User: One phenylalanine on this target gathers more of the binder's side chains around it than any other residue. What is it doing there, and what would make the binder better? The target is the DUF4325 domain-containing protein from Candidatus Nitrosocosmicus oleophilus, and the binder is a 74-residue minibinder.
Target sequence: MIAIHVIFIRDFISEDLKIKKSAATLVEKLIEDIPSNDIIIDFSNVNSITPEFVHQYLISKRKIKKEIHEVNLPSYVESIISKAQKSIKVT
Starting binder sequence: NEEEDENDPSEEGRELRRLRRMIRRSLYLPNVVRTVPVRKGESRSQAVLRQMRDNGIVSEGYARRLAAKEAAAQ

Folding the sequences together gives this model.
Amino acid sequence: MIAIHVIFIRDFISEDLKIKKSAATLVEKLIEDIPSNDIIIDFSNVNSITPEFVHQYLISKRKIKKEIHEVNLPSYVESIISKAQKSIKVT
Amino acid sequence: NEEEDENDPSEEGRELRRLRRMIRRSLYLPNVVRTVPVRKGESRSQAVLRQMRDNGIVSEGYARRLAAKEAAAQ
Repeated sequence: MIAIHVIFIRDFISEDLKIKKSAATLVEKLIEDIPSNDIIIDFSNVNSITPEFVHQYLISKRKIKKEIHEVNLPSYVESIISKAQKSIKVT
Repeated sequence: NEEEDENDPSEEGRELRRLRRMIRRSLYLPNVVRTVPVRKGESRSQAVLRQMRDNGIVSEGYARRLAAKEAAAQ
């Protein structure tokens, strides 16, 4: 049986996502504890997210081989991700 | 590093200690980490999309990419 795991990032970290080490720890250590290849991270009830947090989150996601899916991302975060991905991808 | 964070009395240190405790105990907290099985006749991508839709708003770019991946597989 293939399973998908769902986590709520507010419950793991905080309603205010601002600490870079928290982003790295969640993404990188979470994979060690969850035995599936697909993880849904739900951003419900998050009050704020800083660009620094998002940047580290994206860096950390590139280090893991599992597929991480996001739901309930605020629209301003999608803009931060788009800009950060252009900077990281510079080729 | 981890040891420096364990001794850090600031907001950052407290947040990191709590986060590490939550991750360590994640398998014992089913309300925090939910396991969703793939249904009979459902592909892995279909199960992911179904669960994402059930949980809330999916990012537009992701939904487009998943739909394209699924269409190519058919």

Advisor: That residue is the target's Phe12. The binder's second helix lays Leu19, Met22, Ile23 and Ser26 against it, and the binder's loop residues Val32 and Val33 join them. Alongside, the binder's first strand pairs with the target strand holding Ile4 and Val6, its third helix covers target residues such as Ile40, and its fourth helix reaches the target's His69. All the structures here, and every stated effect on binding, come from prediction models, not from laboratory tests.

User: Take a pair first, L27G with V36A. Binder Leu27, in helix 2, only grazes the target's Asp33. Binder Val36, in strand 1, pairs backbone to backbone with the target's Ile4. What happens when both are trimmed?

Advisor: Predicted affinity is about the same, so neither mutation is kept and the starting design remains the current lead. Gly27 has no lasting contact with the target, and Ala36 pairs with the target's Ile2 instead, as the whole pose shifts. Binder Arg65 gains a salt bridge with the target's Glu78, while binder Ile23 loses its packing on Phe12. Gains and losses probably offset each other.

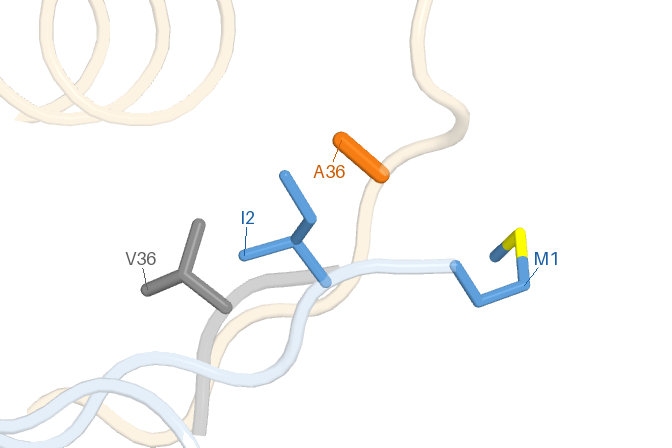
V36A, with the old binder laid onto the new pose: the old side chain is gray, the new one orange, and the target's Met1 and Ile2 blue. Dashes in these pictures mark polar contacts in a single prediction; the text counts only contacts that most of the models share.

User: Now R18M. Binder Arg18 sits in helix 2, and its side chain hydrogen-bonds to the backbone of the target's Asp11, Phe12 and Ile13. Can a greasy chain of similar length stand in?

Advisor: This variant is computed to be unfavorable, and the current lead keeps Arg18. The model finds no dependable placement for the variant, so there are no new contacts to describe. A likely reason is polarity: methionine cannot replace the hydrogen bonds that the charged arginine makes to the target's backbone.

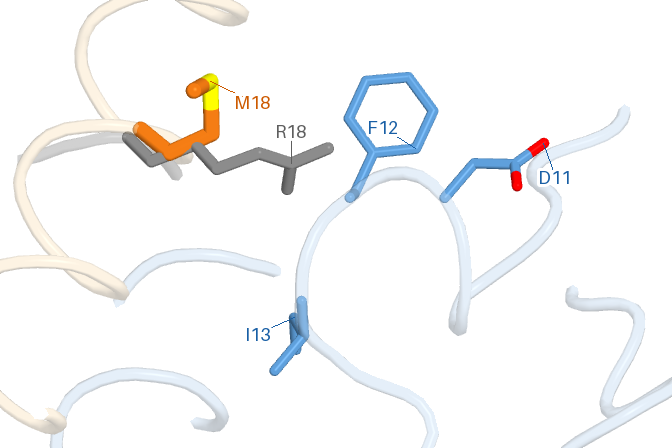
R18M, with the target's Asp11, Phe12 and Ile13.

User: What about E12F? Binder Glu12, near the start of helix 2, lies against the target's Ile19. Phenylalanine would trade charge for a large aromatic ring beside a greasy neighbor.

Advisor: The modelled interaction gets far weaker, so Glu12 stays. Again the model reaches no trustworthy pose, and the contacts cannot explain so large a drop. Bulk may be part of it, since the ring is much larger than the side chain it replaces, but that is only a guess.

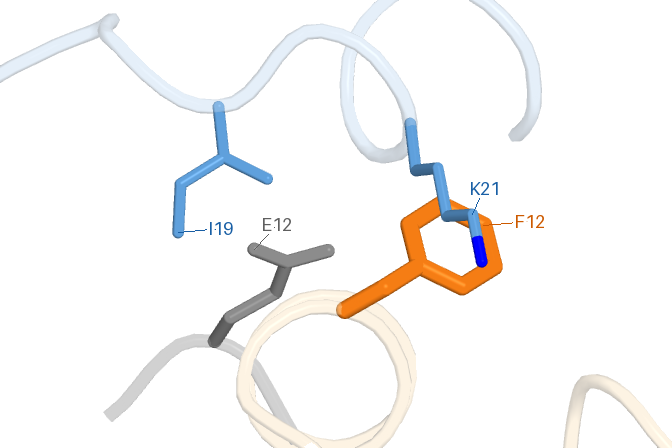
E12F, with the variant laid onto the earlier design's pose and the target's Ile19 and Lys21 drawn.

User: Next is V32L. Binder Val32, in the loop between helix 2 and strand 1, packs on the target's Phe12. Does one more carbon matter there?

Advisor: It is computed to be favorable, and V32L is carried forward into the current lead. Leu32 still packs on Phe12. Nearby, binder Val33 now also touches the target's Ile34, binder Arg34 packs on Phe8, and binder Val36 packs on Ile4. The larger hydrophobic side chain probably suits the greasy, aromatic surface it faces.

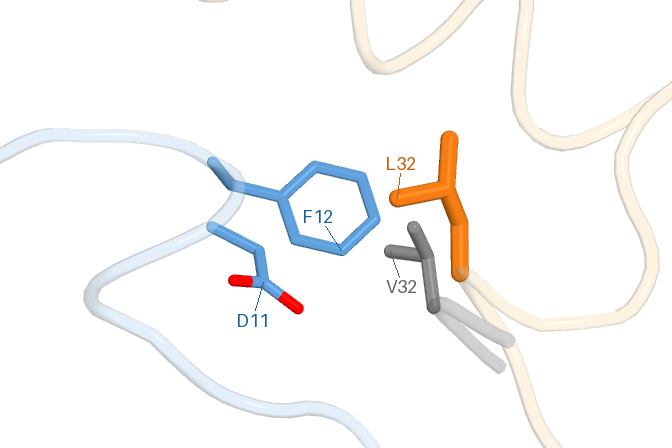
V32L, with the target's Asp11 and Phe12.

User: Consider L16D together with Q51Y. Binder Leu16, in helix 2, packs on the target's Lys21 and Ser22. Binder Gln51, in helix 3, packs on the target's Val6 and Ile40. One mutation adds a negative charge, the other an aromatic ring.

Advisor: The modelled interaction stays level with the current lead, and neither mutation is adopted. Asp16 still packs on Lys21 and gains a hydrogen bond to the target's Thr25, while Tyr51 covers the same Val6 and Ile40. Elsewhere, binder Glu15 loses its contact with Ile13 and its hydrogen bond to Ser22. One change may be masking the other, but the pair alone cannot show it.

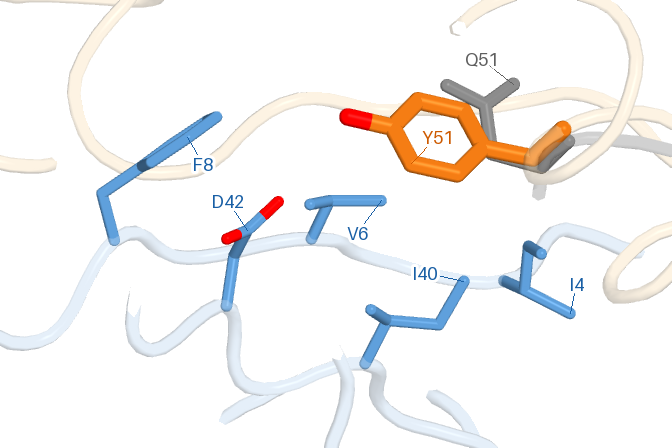
Q51Y, with the target's Ile4, Val6, Phe8, Ile40 and Asp42.

User: Another pair: V33W and Y62R. Binder Val33, in the loop leading into strand 1, packs on the target's His5, Ile7 and Ile34. Binder Tyr62, in helix 4, makes only slight contact with the target's His69 and Glu70 in the current lead.

Advisor: Predicted affinity is far lower, and both mutations are dropped. No reliable pose emerges, so the new side chains cannot be assigned contacts. Tryptophan's size is a plausible problem where a small valine already touches three target residues, but the pair does not separate its effect from that of Arg62.

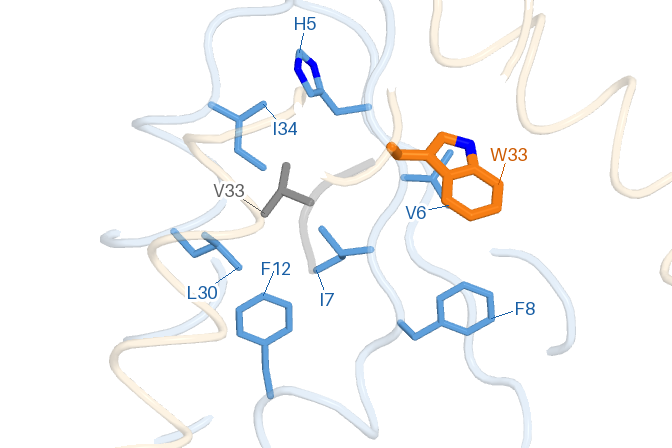
V33W, with the variant laid onto the earlier design's pose and the target's His5, Val6, Ile7, Phe8, Phe12, Leu30 and Ile34 drawn.

User: Then try L16D without a partner. Binder Leu16 still packs on the target's Lys21 and Ser22, and aspartate would put a negative charge beside that lysine.

Advisor: Alone, the mutation is computed to be unfavorable, so Leu16 remains in the current lead. Asp16 packs on Lys21 and hydrogen-bonds to Thr25, just as it does in the pair with Q51Y. However, binder Asp5 loses its salt bridge with that same Lys21, and binder Arg18 loses its hydrogen bond to the backbone of Asp11. Since the pair holds level and L16D alone does not, Tyr51 probably compensates for some of the loss.

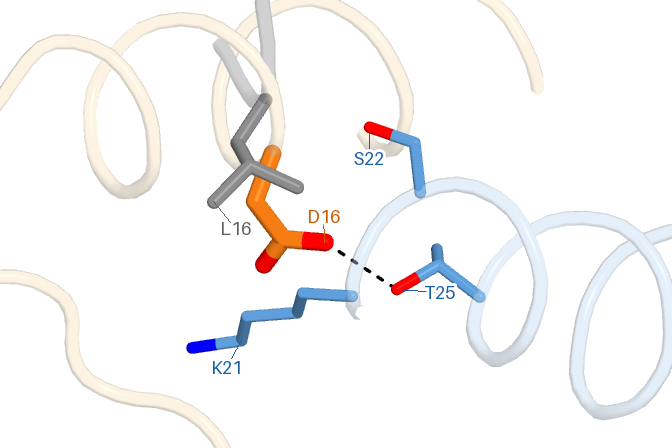
L16D, with the target's Lys21, Ser22 and Thr25.

User: Two edge positions now: N1Q and L66V. Binder Asn1, at the very start of the chain, is barely in reach of the target's Lys21. Binder Leu66, in helix 4, only brushes the target's His69. Are such mild changes harmless?

Advisor: The modelled interaction gets weaker, and both positions keep their original residues. Neither Gln1 nor Val66 holds a steady contact with the target, and binder Gln51, though unmutated, loses its packing on Val6 and Ile40. That last loss may account for much of the drop, but the contacts do not show why these mutations would cause it.

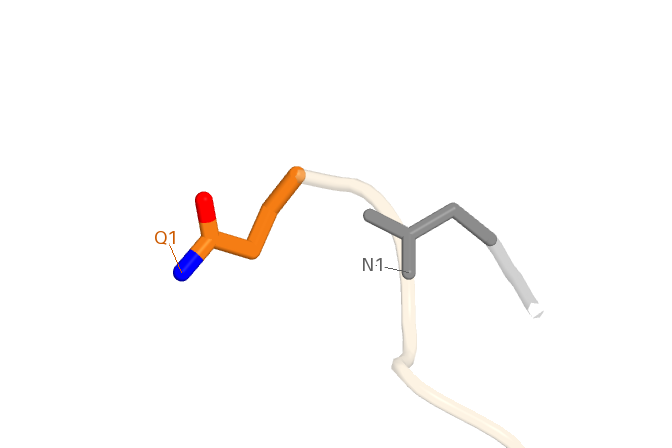
N1Q, with the old binder laid onto the new pose; no target residue is close enough to be drawn.

User: How about R34K? Binder Arg34, in strand 1, pairs through its backbone with the target's Val6, and it packs on Val6 and Phe8. Lysine keeps the positive charge.

Advisor: Predicted affinity is lower, so Arg34 is retained. Lys34 now pairs with the target's Ile4 rather than Val6, and binder Val36 pairs with Ile2, so the strand has slipped along its partner. Binder Ile23 also leaves Phe12, and binder Val33 leaves His5. With the charge conserved, the loss probably comes from this slip and the packing that goes with it, although the contacts do not say why lysine sets it off.

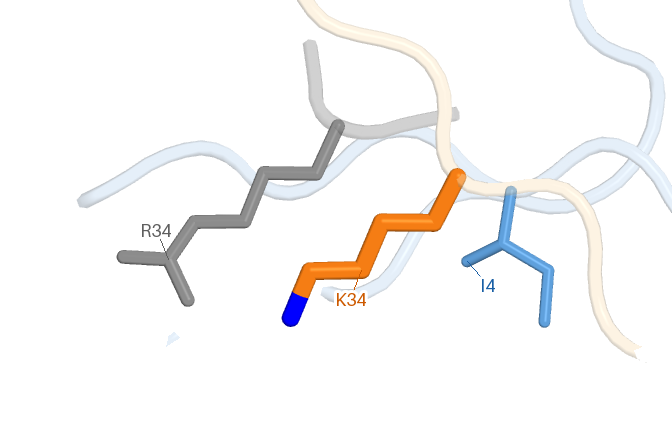
R34K, with the old binder laid onto the new pose and the target's Ile4 drawn.

User: Q51Y comes up again, this time with R44V. Both positions are in helix 3. Binder Arg44 packs on the target's Ile2 and Asp38, and binder Gln51 on the target's Val6 and Ile40.

Advisor: Together they are computed to be favorable, and both join V32L in the current lead. Val44 packs on Ile4 and Asp38. Tyr51 keeps Val6 and Ile40 and adds a hydrogen bond to Asp42. Farther off, binder Arg65 forms a salt bridge with Glu70, while binder Thr35 gives up its contacts with His5. More hydrophobic and aromatic surface against the target's isoleucines and valine is a likely benefit, but the credit belongs to the pair.

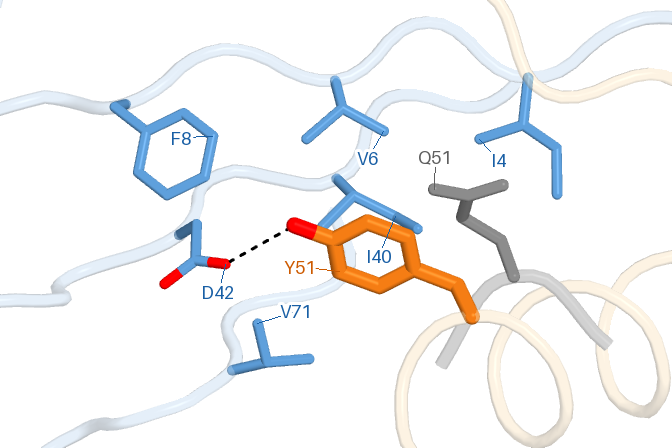
Q51Y, with the target's Ile4, Val6, Phe8, Ile40, Asp42 and Val71.

User: Does the new tyrosine need its hydroxyl? Y51F would test that: binder Tyr51 packs on the target's Val6 and Ile40 and hydrogen-bonds to Asp42.

Advisor: Removing the hydroxyl is computed to be neutral, and the current lead keeps tyrosine. Phe51 packs on Val6 and Ile40 as before, without the hydrogen bond to Asp42. The aromatic ring therefore seems to matter more here than the hydroxyl.

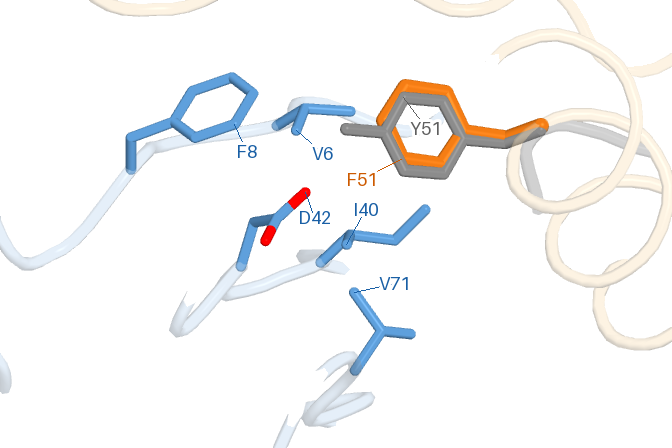
Y51F, with the target's Val6, Phe8, Ile40, Asp42 and Val71.

User: Back to helix 2 with S26V. Binder Ser26 is a small polar residue packed on the target's Phe12. Would a greasier side chain do better?

Advisor: The modelled interaction neither strengthens nor weakens noticeably, so Ser26 stays. Val26 touches the target's Leu30 as well as Phe12, and binder Ile23 gains contacts with Thr25 and Lys29. Against that, binder Arg34 no longer packs on Phe8. The added hydrophobic contact is probably offset by what is lost elsewhere.

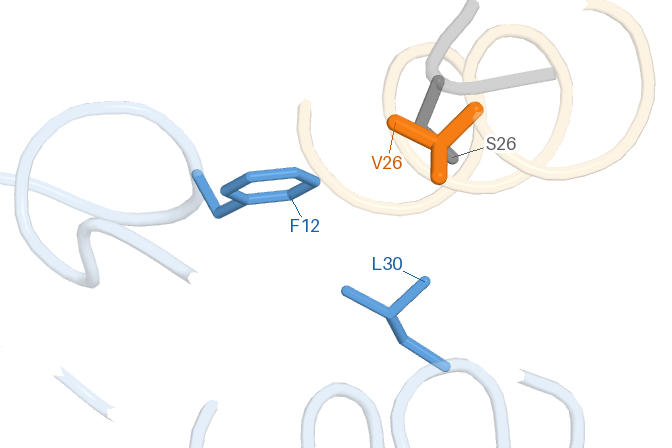
S26V, with the target's Phe12 and Leu30.

User: V58D is an odd one. Binder Val58 sits in the loop before helix 4 and has no steady contact with the target at all.

Advisor: Predicted affinity is higher, and V58D is carried forward alongside V32L, R44V and Q51Y. Asp58 does not touch the target either. The one recorded gain is binder Thr35 packing on His5, which hardly explains the result. Perhaps a charged side chain simply suits a position away from the interface better than a greasy one does.

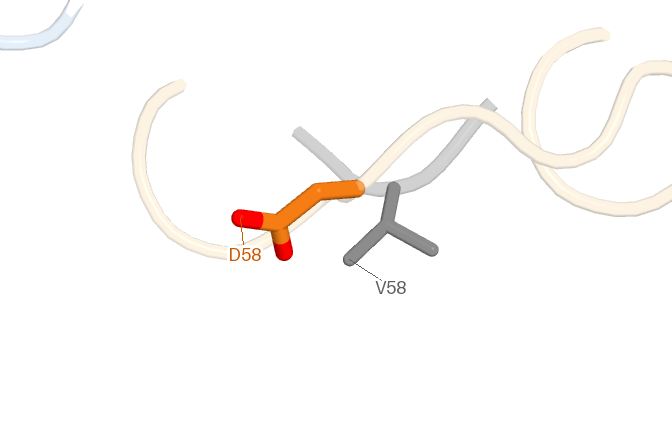
V58D; no target residue is close enough to be drawn.

User: Now Y62S. In the current lead, binder Tyr62 in helix 4 packs on the target's His69 and hydrogen-bonds to it. Serine keeps a hydroxyl but is far smaller.

Advisor: This variant is computed to be unfavorable, and Tyr62 stays. Ser62 makes no steady contact with the target, so both the packing and the hydrogen bond to His69 are gone. Binder Val38 and Val44 also lose their contacts with Ile4, while binder Leu32 regains Phe12. Size is the likely issue: serine is probably too short to reach the histidine.

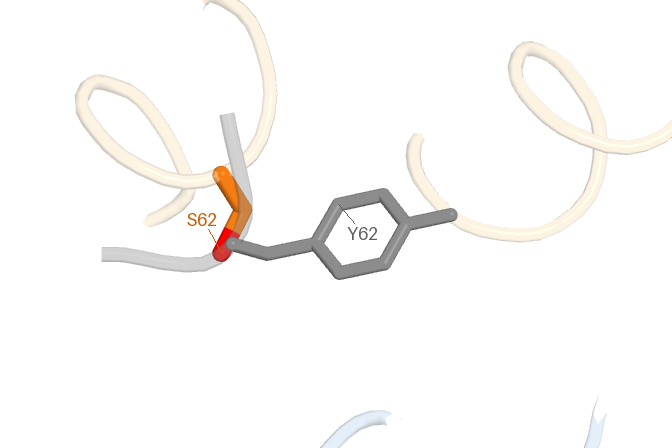
Y62S, with the old binder laid onto the new pose; no target residue is close enough to be drawn.

User: What does E11M do? Binder Glu11, at the start of helix 2, forms a salt bridge with the target's Lys18, and methionine would remove it.

Advisor: Predicted affinity hardly moves, and Glu11 is kept. Met11 makes only faint contact with the target's Ile19, and the salt bridge is lost. That charge pair probably contributes little to the predicted binding, perhaps because water can screen it.

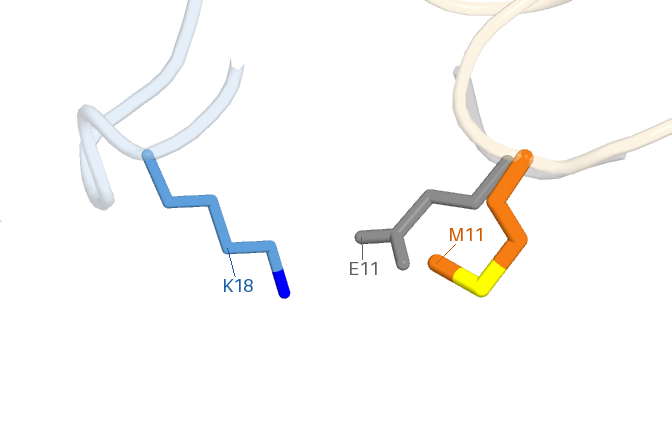
E11M, with the target's Lys18.

User: Position 16 returns as L16N. Binder Leu16 packs on the target's Lys21 and Ser22. Asparagine is close to aspartate in shape but carries no charge.

Advisor: It comes out level with the current lead, so Leu16 stays. Asn16 packs on Lys21 and hydrogen-bonds to Thr25, the same contacts that Asp16 makes. Since those contacts match, aspartate's negative charge may be what hurts in the earlier variant, though the two are tested in different leads.

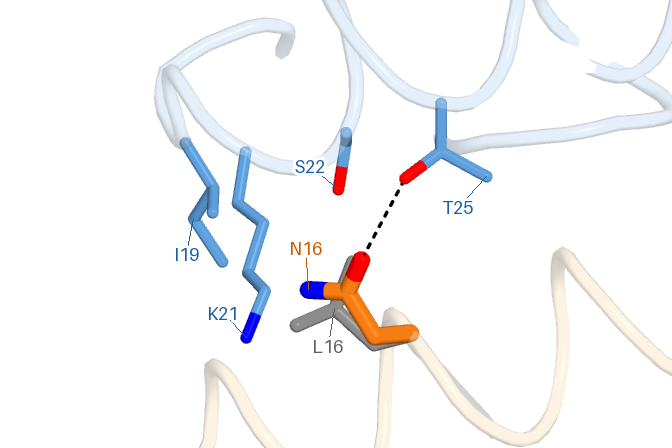
L16N, with the target's Ile19, Lys21, Ser22 and Thr25.

User: Next, N1T with Y62K. Binder Asn1 is barely in reach of the target's Lys21, and binder Tyr62 both packs on and hydrogen-bonds to the target's His69. Can lysine do the tyrosine's job?

Advisor: The pair is computed to be neutral, and neither mutation is adopted. Thr1 is as marginal as Asn1, while Lys62 keeps both the packing and the hydrogen bond to His69. Binder Val38 and Val44 lose Ile4 here just as they do with Y62S, yet the prediction holds. Contact with His69 is therefore the likelier difference between lysine and serine.

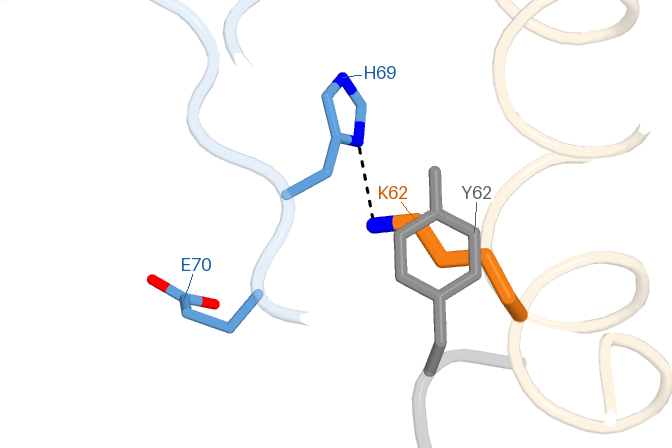
Y62K, with the target's His69 and Glu70.

User: And R65E? Binder Arg65, in helix 4, forms salt bridges with the target's Glu70 and Glu78 and hydrogen-bonds to the backbone of Glu70. Glutamate reverses its charge.

Advisor: The modelled interaction gets weaker, and Arg65 remains. Glu65 has no steady contact with the target, and binder Tyr62 loses both its packing on His69 and its hydrogen bond to it. Like charges repel, so an acid facing two target glutamates is probably pushed away.

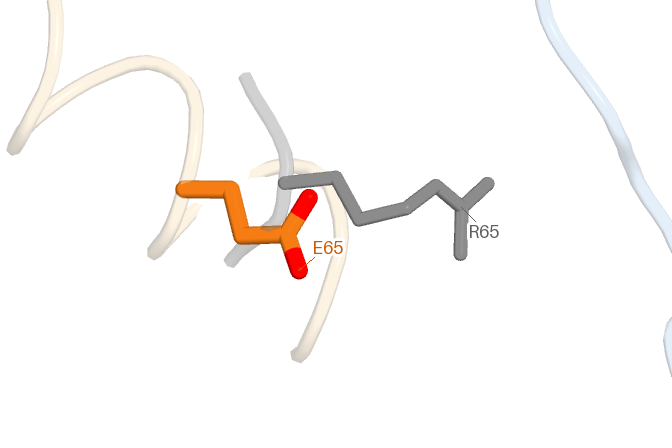
R65E, with the old binder laid onto the new pose; no target residue is close enough to be drawn.

User: Which design stands as the best, then?

Advisor: The best is the current lead with four mutations: V32L, R44V, Q51Y and V58D. Its predicted affinity is far higher than that of the starting design, though whether it binds in reality is unknown.
Final binder sequence: NEEEDENDPSEEGRELRRLRRMIRRSLYLPNLVRTVPVRKGESVSQAVLRYMRDNGIDSEGYARRLAAKEAAAQ

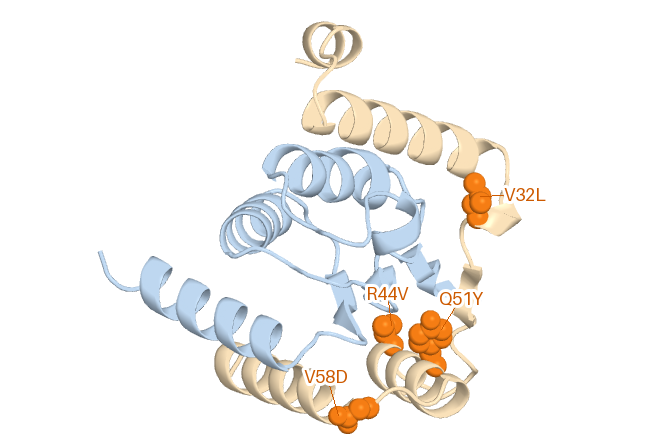
The whole final complex, with the target in pale blue, the binder in pale orange, and the side chains that differ from the start as orange spheres.

User: What does this target want from a binder?

Advisor: The predictions favor a greasy center with well-placed charges around it. Around the target's Phe12, they favor leucine over valine at binder position 32, while position 26 accepts serine or valine. Position 18 wants arginine, whose side chain reaches the target's backbone; methionine does not replace it.

Over the target's Val6 and Ile40, position 51 suits an aromatic residue, with or without a hydroxyl. Valine at position 44 is favored only as part of a pair with Tyr51, so its own share is unknown. In the strand, arginine at position 34 holds the pairing with Val6 better than lysine does.

At the far edge, position 62 needs a side chain long enough to hold the target's His69. Tyrosine does this, and lysine appears to, though it is tested only alongside N1T. Position 65 wants a positive charge facing the target's Glu70 and Glu78.

Some things are best avoided: an acid at position 65, serine at 62, phenylalanine at 12, and aspartate at 16 unless something compensates. Leucine and asparagine are about equal at 16. Tryptophan at 33 is suspect, but it is tested only together with Y62R. Not every contact earns its keep, since the salt bridge from Glu11 to the target's Lys18 can go at little predicted cost. Nor does every gain come from a contact: V58D helps in the predictions without touching the target, and its cause remains open.